# Substitutions in a minibinder against pyridoxamine 5'-phosphate oxidase

The target is pyridoxamine 5'-phosphate oxidase from Bacteroidota.

Target sequence: MIGRLSTEQIDGVLENNTIGRIGCTDGKKTYIVPVNYVFDGKSIICHSVAGLKIQMMRKNPAVCFQVDELKSFTNWKSVIVWGEYQELQEERDRYAAMKLFVDRTIKMKISETAIPPEISELRVHPRSPGNIKPIIYRIIITEKTGRFEND

Starting binder: QDEDEEEDEELERSMMYKAFYFYVYIVRYGRDSFSEDEWREFERLMRELYRRMKRRGGDDDDDDFQ

Folding the sequences together gives this model.
């Protein structure tokens, strides 16, 4: 059976996943890349370093976002979001977004925590946030649709 | 006092920024990129933030024993 997801089912797919894809364009080239995200009920919230997708979305904020749950060729859900890129500039907004990512991770980590036995000194860990300041942005959702197949 | 409350809020904000940078680092480089000491610090930080989240997220009497 092929059909459309209800709004509740669309929101469920957005809530239950952590990786989707953003589609953006400069009018000549279309670019699609995976992104780590959190859904807050109204927006898709992401973080990034500077790069081509950020440059493109700053010039053309009309974007789409896609996420799916693929179990088989005949058993899947796919959600498409249409919206507008908005970079978060104010620290209050940035903090609220960071908190969404951290809070979700807290809930997952505490219920599944197992400390790895491996010891490594190969990495220099971050000491200060000043050296890495990620771009935090949202896609303000203007339309969302979903389709599915069950067999 | 107001100064003590502001210092506690600044402490929580600092913990949140550090937790988010750990999170971004894990997403970018993987869980195995952390040393044992880094992992323990991240875990301690997340537990403290969890305790603070529970005190705020429940009803008004989260600390009461019923």
């Amino acid at each position: 059976m092929i059909g459309r997801l209800s709004t509740e089912q669309i929101d469920g797919v957005l809530e239950n996943n952590t990786i989707g894809r953003i589609g953006c364009t400069d009018g000549k080239k279309t670019y699609i890349v995976p992104v780590n995200y959190v859904f807050d009920g109204k927006s898709i919230i992401c973080h990034s370093v500077a790069g081509l997708k950020i440059q493109m979305m700053r010039k053309n904020p009309a974007v789409c976002f896609q996420v799916d749950e693929l179990k088989s060729f005949t058993n899947w859900k796919s959600v498409i979001v249409w919206g507008e890129y908005q970079e978060l500039q104010e620290e209050r907004d940035r903090y609220a977004a960071m908190k969404l990512f951290v809070d979700r991770t807290i809930k997952m980590k505490i219920s599944e925590t197992a400390i790895p036995p491996e010891i490594s000194e190969l990495r220099v860990h971050p000491r200060s946030p000043g050296n890495i300041k990620p771009i935090i942005y949202r896609i303000i959702i203007t339309e969302k649709t979903g389709r599915f197949e069950n067999d | 006092q107001d100064e003590d409350e502001e210092e506690d809020e600044e402490l929580e904000r600092s913990m949140m920024y550090k937790a988010f940078y750990f999170y971004v680092y894990i997403v970018r480089y993987g869980r195995d990129s952390f040393s044992e000491d880094e992992w323990r610090e991240f875990e301690r930080l997340m537990r403290e933030l969890y305790r603070r989240m529970k005190r705020r997220g429940g009803d008004d009497d989260d600390d009461d024993f019923q």

All structures and binding effects described here are computed, not measured.

## Round 1

With M16->I/E43->N, the binder is predicted to hold the target more firmly. I16 keeps methionine's contacts with target Y95, K99 and V102 and adds M98, while N43 only grazes the target. The branched side chain may fit this helical surface better, although neither substitution is tested alone. Both enter the parent, the best design so far.

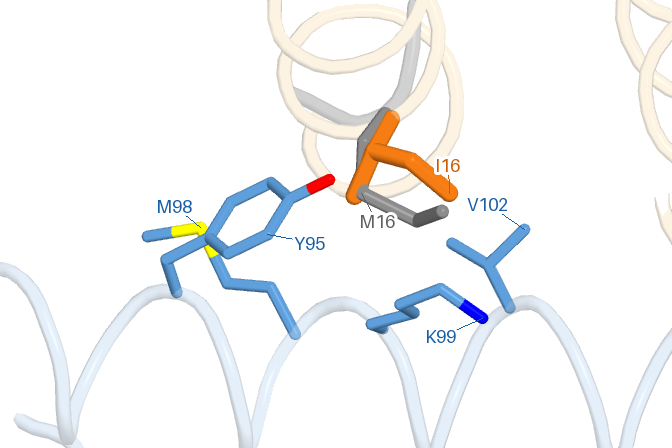
M16->I beside target Y95, M98, K99 and V102, with the old side chain gray, the new one orange and target residues blue. Throughout, dashed lines are the polar contacts of just the one model drawn; the text goes by what most predictions agree on, which may be fewer bonds.

## Round 2

Adding E12->G/R56->P should leave predicted binding about the same. Binder position 12 only brushes target Y95 either way. Losing R56 removes a positive charge near target K99, but the pose shifts and binder D59 approaches target D103, perhaps exchanging one repulsion for another. The parent stays.

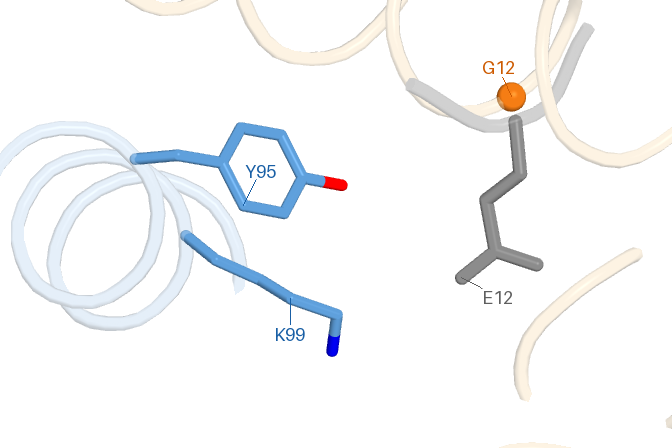
E12->G near target Y95 and K99.

## Round 3

On trying Y23->L, modelled binding rises. Tyrosine hydrogen-bonds to target N36 and lies against N36 and F101; leucine, in a shifted pose, meets V102 and T105 instead. A smaller aliphatic group apparently seats well enough to outweigh the lost hydrogen bond. L23 is kept.

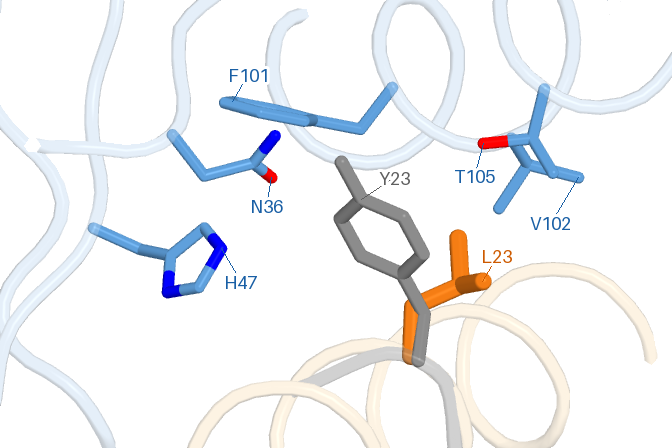
Y23->L among target N36, H47, F101, V102 and T105.

## Round 4

Checked in silico, I16->M/M46->A looks like a large downgrade. Restoring M16 gives up target M98, and A46 scarcely reaches I106 where methionine covers target V102, T105 and I106. Lost hydrophobic contact on both binder helices probably contributes. Neither substitution is kept.

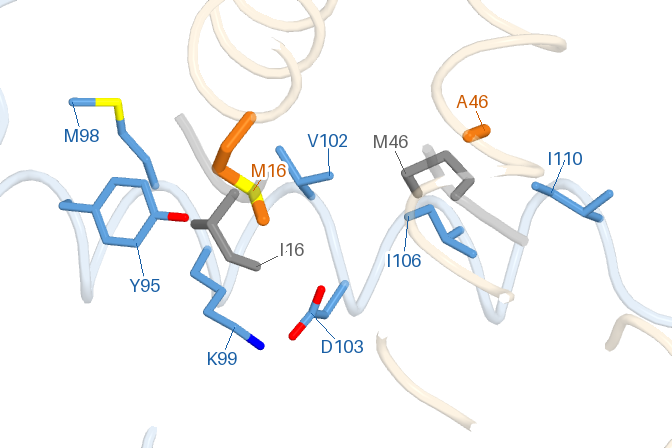
I16->M/M46->A with target Y95, M98, V102 and I106.

## Round 5

With R28->F/M46->Y, the binder is expected to grip less firmly. F28 adds target S48 and I132 to arginine's contact with V49, and Y46 retains methionine's partners, V102, T105 and I106. The contacts do not explain the decline, and the parent stands.

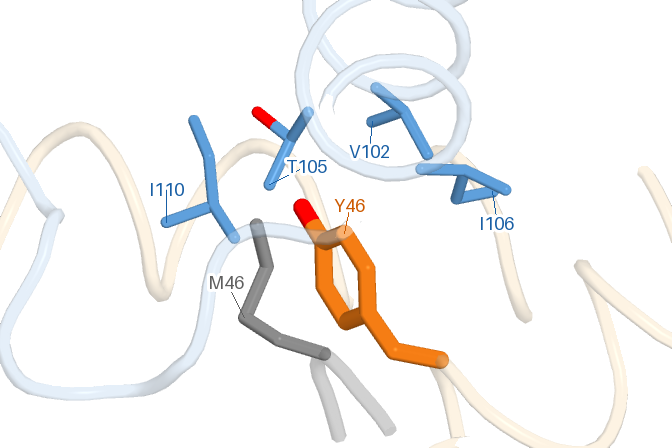
M46->Y against target V102, T105, I106 and I110.

## Round 6

Adding S33->V should make binding much weaker, by prediction. In the parent, this loop serine lightly touches target H125 and R127; the variant cannot be placed reliably on the target. A β-branched residue may disturb the turn between the binder's helices, but that is conjecture. Serine stays.

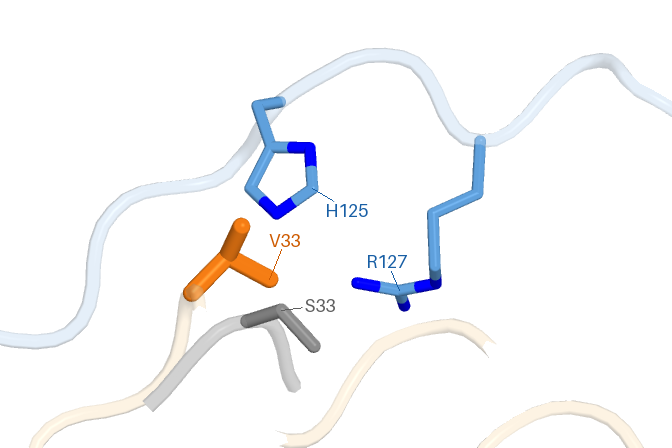
S33->V near target H125 and R127, with the variant laid onto the parent's pose.

## Round 7

After I26->Y/M46->L, computed binding rises. Y26 reaches target I115, where isoleucine has no stable partner, and L46 keeps T105 and I106 while releasing V102. The pose shifts, moving binder L23 from target V102 to F101 and bringing binder V27 against N36. The gain may reflect tyrosine's reach, the reseating or both. The pair is carried forward.

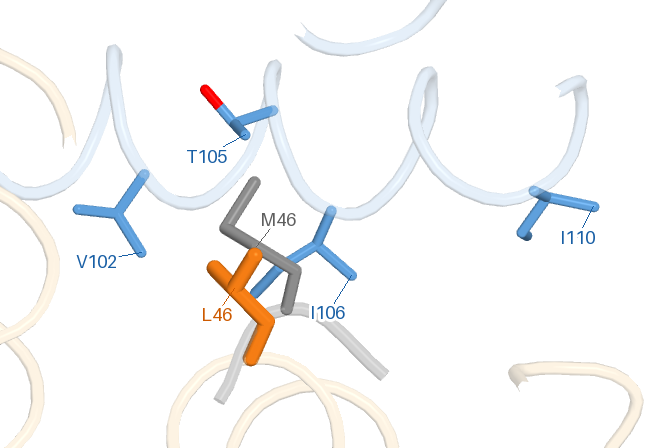
M46->L beside target V102, T105, I106 and I110.

## Round 8

In silico, Y29->R/E38->D looks like a downgrade. Binder Y29 skims target R123 and P126, and E38 skims P129; neither replacement finds a lasting partner. As the pose moves, binder L23 trades F101 for V102 and V27 leaves target N36 and H47, so the cost may be partly indirect. The parent is retained.

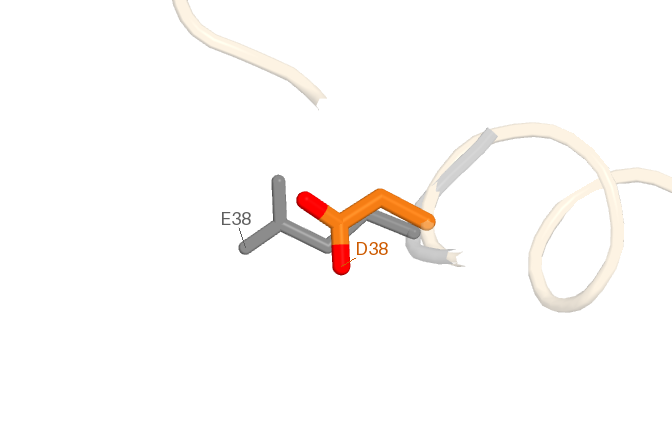
E38->D, with the parent laid onto the new pose and no target residue near enough to draw.

## Round 9

With I16->H/V27->S, the modelled binder holds less firmly. H16 gains a hydrogen bond to target Y95 but loses M98. S27 merely brushes H47, whereas valine rests against target N36, H47 and I119 and shares a backbone hydrogen bond with I119. Polar groups seem a poor exchange for this packing, and both are dropped.

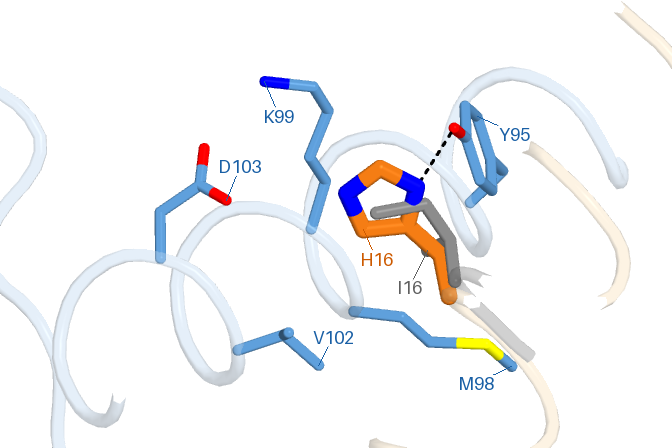
I16->H among target Y95, M98, K99 and V102.

## Round 10

Adding L23->F/N43->D is expected to weaken binding. F23 keeps target F101 and adds T105 in a shifted pose, while D43 loses asparagine's faint contact with target K109. An aromatic ring may be too bulky at position 23, consistent with round 3, but aspartate could also be responsible. The parent stays.

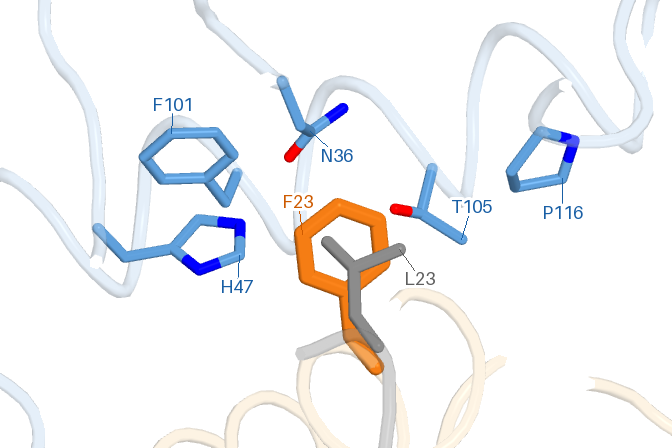
L23->F near target N36, H47, F101 and T105.

## Round 11

On trying N43->D/F65->W, predicted binding drops. Binder F65 lies against target K109 and N43 grazes it; neither replacement keeps a steady contact, and binder L46 slips off T105. D43 is shared with the previous round, which makes it suspect without isolating it. Neither change is adopted.

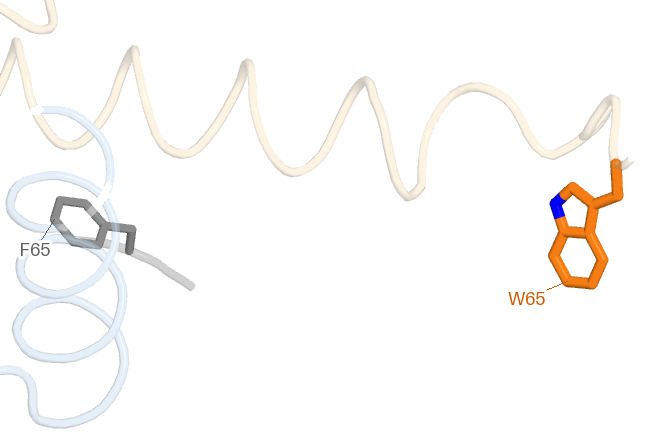
F65->W, with the parent laid onto the new pose and no target residue within drawing range.

## Round 12

By computation, A19->L/Y29->D is a downgrade. L19 touches target V102 as alanine does, and D29 replaces tyrosine's glancing contacts with a salt bridge to target R127. The pose shifts, however, and packing is lost between binder Y17 and target E91, and between binder M53 and target I106. The new charge pair apparently cannot compensate, and the parent stands.

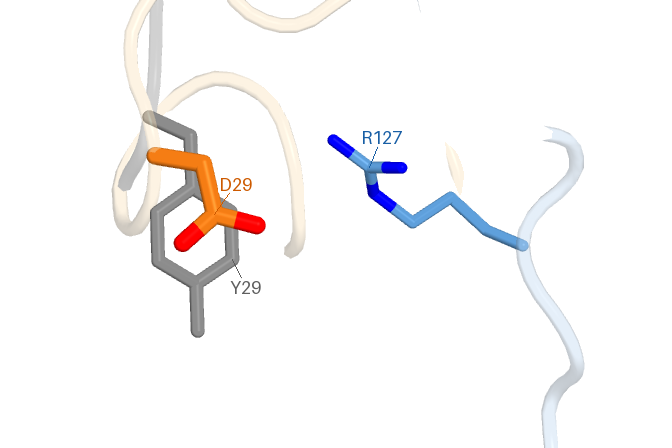
Y29->D and target R127, with the parent laid onto the new pose.

## Round 13

With E12->M/R28->E, the binder is predicted to hold about as firmly. Position 12 remains marginal beside target Y95. E28 leans on target V49 just as arginine does, suggesting that this contact uses the side chain's methylene groups more than its charge. The parent is unchanged.

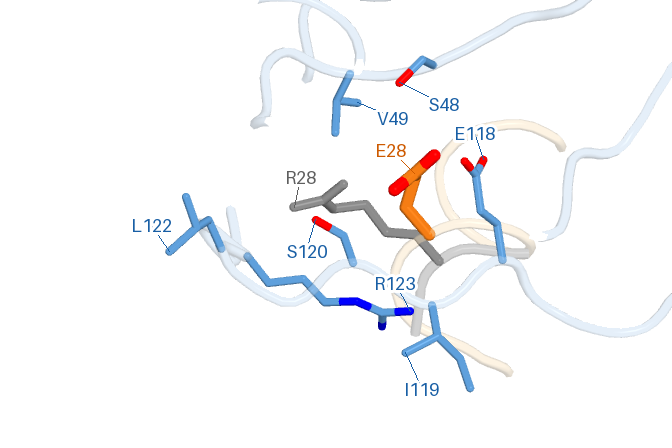
R28->E near target S48, V49, E118 and R123.

## Round 14

Adding F42->V/F65->A should weaken modelled binding. The smaller residues forfeit F42's light touch on target I115 and F65's contact with target K109, and the pose moves. Either ring may help to position the binder, and both stay in the parent.

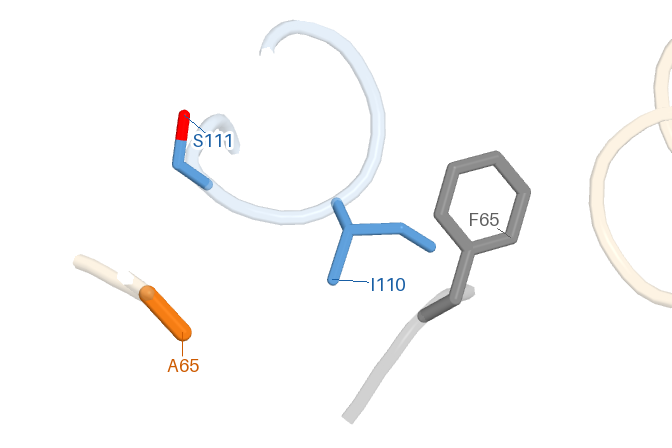
F65->A near target I110 and S111, with the parent laid onto the new pose.

## Round 15

After A19->L/F20->V, computed binding drops sharply. Binder F20 nests among target H47, M98, F101, P134 and I136, whereas valine reaches only M98 and P134. An underfilled pocket is the likely cause, although L19, still on target V102, also accompanies the decline in round 12. Both substitutions are discarded.

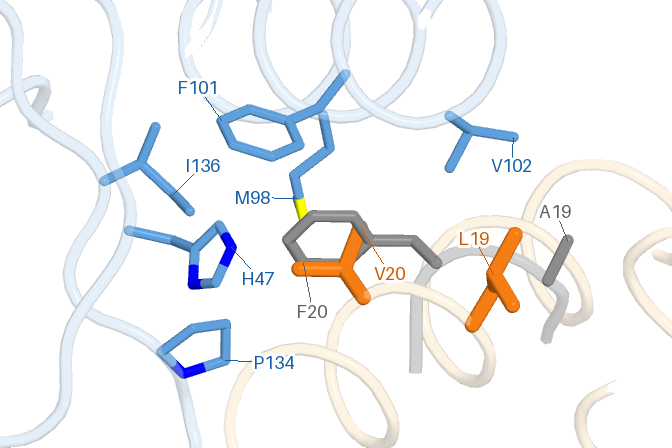
A19->L/F20->V among target H47, M98, F101, V102, P134 and I136.

## Round 16

Checked in silico, R47->K makes little difference. Neither side chain engages the target steadily, and the positive charge is conserved, which plausibly explains the tolerance. The parent keeps R47.

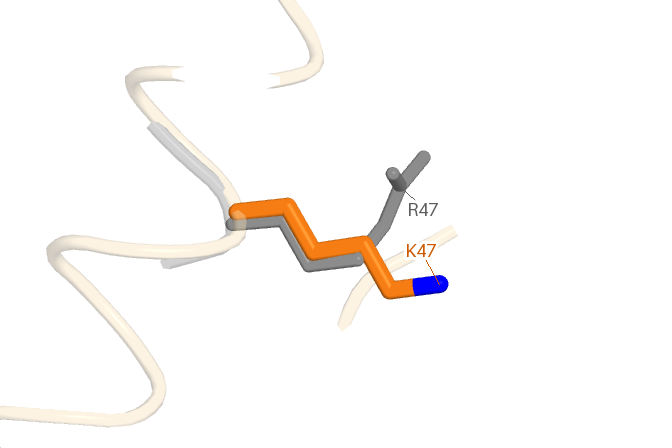
R47->K, with no target residue close enough to show.

## Round 17

With Y21->R/R28->E, the binder is predicted to hold more firmly. R21 keeps target P134 and replaces tyrosine's packing against I132 with a hydrogen bond to its backbone. Nearby, binder F22 gains P129, V24 gains I132, and Y25 hydrogen-bonds to the backbone of target P126. E28 stays on V49, though close to the target's like-charged E118.

Those neighbouring gains also appear with E28 in round 13, without net benefit, so R21 is the more plausible contributor. Both substitutions are kept.

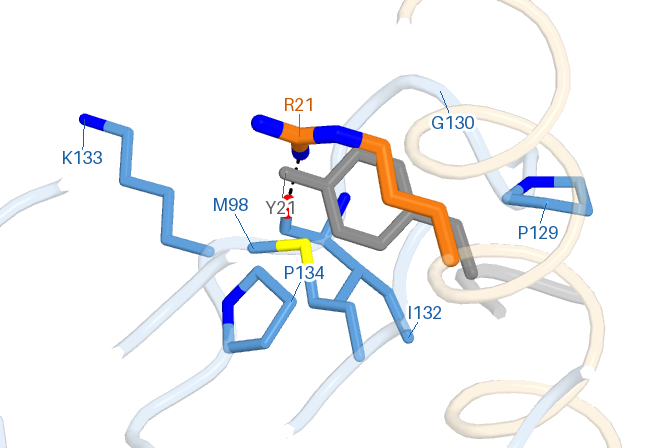
Y21->R beside target P129, I132, K133 and P134.

## Round 18

Adding M53->Q/D60->P should leave computed binding much as it is. Q53 exchanges methionine's packing against target D103 and I106 for a hydrogen bond to D103, perhaps an even trade. Binder position 60 has no persistent partner either way. The parent stays.

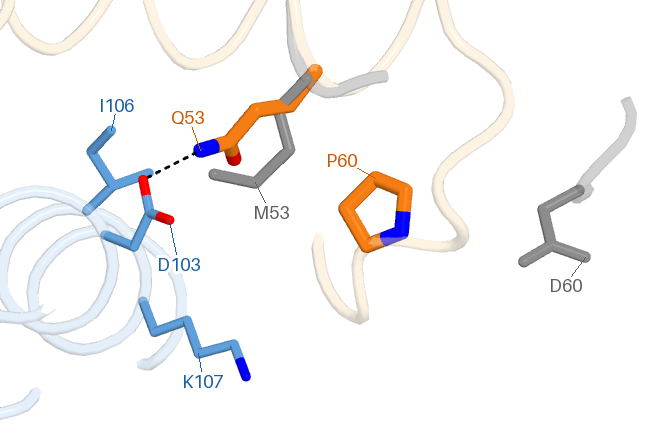
M53->Q/D60->P with target D103, I106 and K107.

## The final design and what the target favors

The best design comes from round 17 and is predicted to bind far better than the start. It carries M16->I/Y21->R/Y23->L/I26->Y/R28->E/E43->N/M46->L.

Final binder: QDEDEEEDEELERSMIYKAFRFLVYYVEYGRDSFSEDEWREFNRLLRELYRRMKRRGGDDDDDDFQ

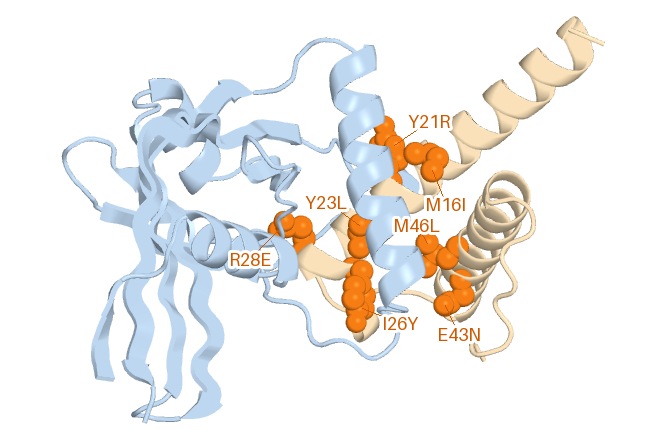
The final complex, with the target pale blue, the binder pale orange and side chains that differ from the start as orange spheres.

The predictions favor a fitted hydrophobic face on the binder's first helix: a large aromatic at 20 for the pocket around target F101 and P134, isoleucine at 16 against Y95 and M98, leucine at 23 beside F101, and valine at 27 against N36 and H47. On the second helix, leucine at 46 covers target T105 and I106. Around this core, the favored design places hydrogen bonds from binder Y17 to target E91, and from binder R21, Y25 and Y26 to the target backbone at I132, P126 and T113, respectively.

The predictions argue against valine in place of the binder's S33 and, less directly because the substitutions come in pairs, against shrinking 20 or 46, enlarging 19, polar residues at 16 and 27, aspartate at 43, and replacing Y29 or F65. Designs with an aromatic at 23 or 46 also fare worse, whereas positions 12, 47 and 60 appear tolerant. An added hydrogen bond or salt bridge brings no predicted gain in the variants that also lose core packing.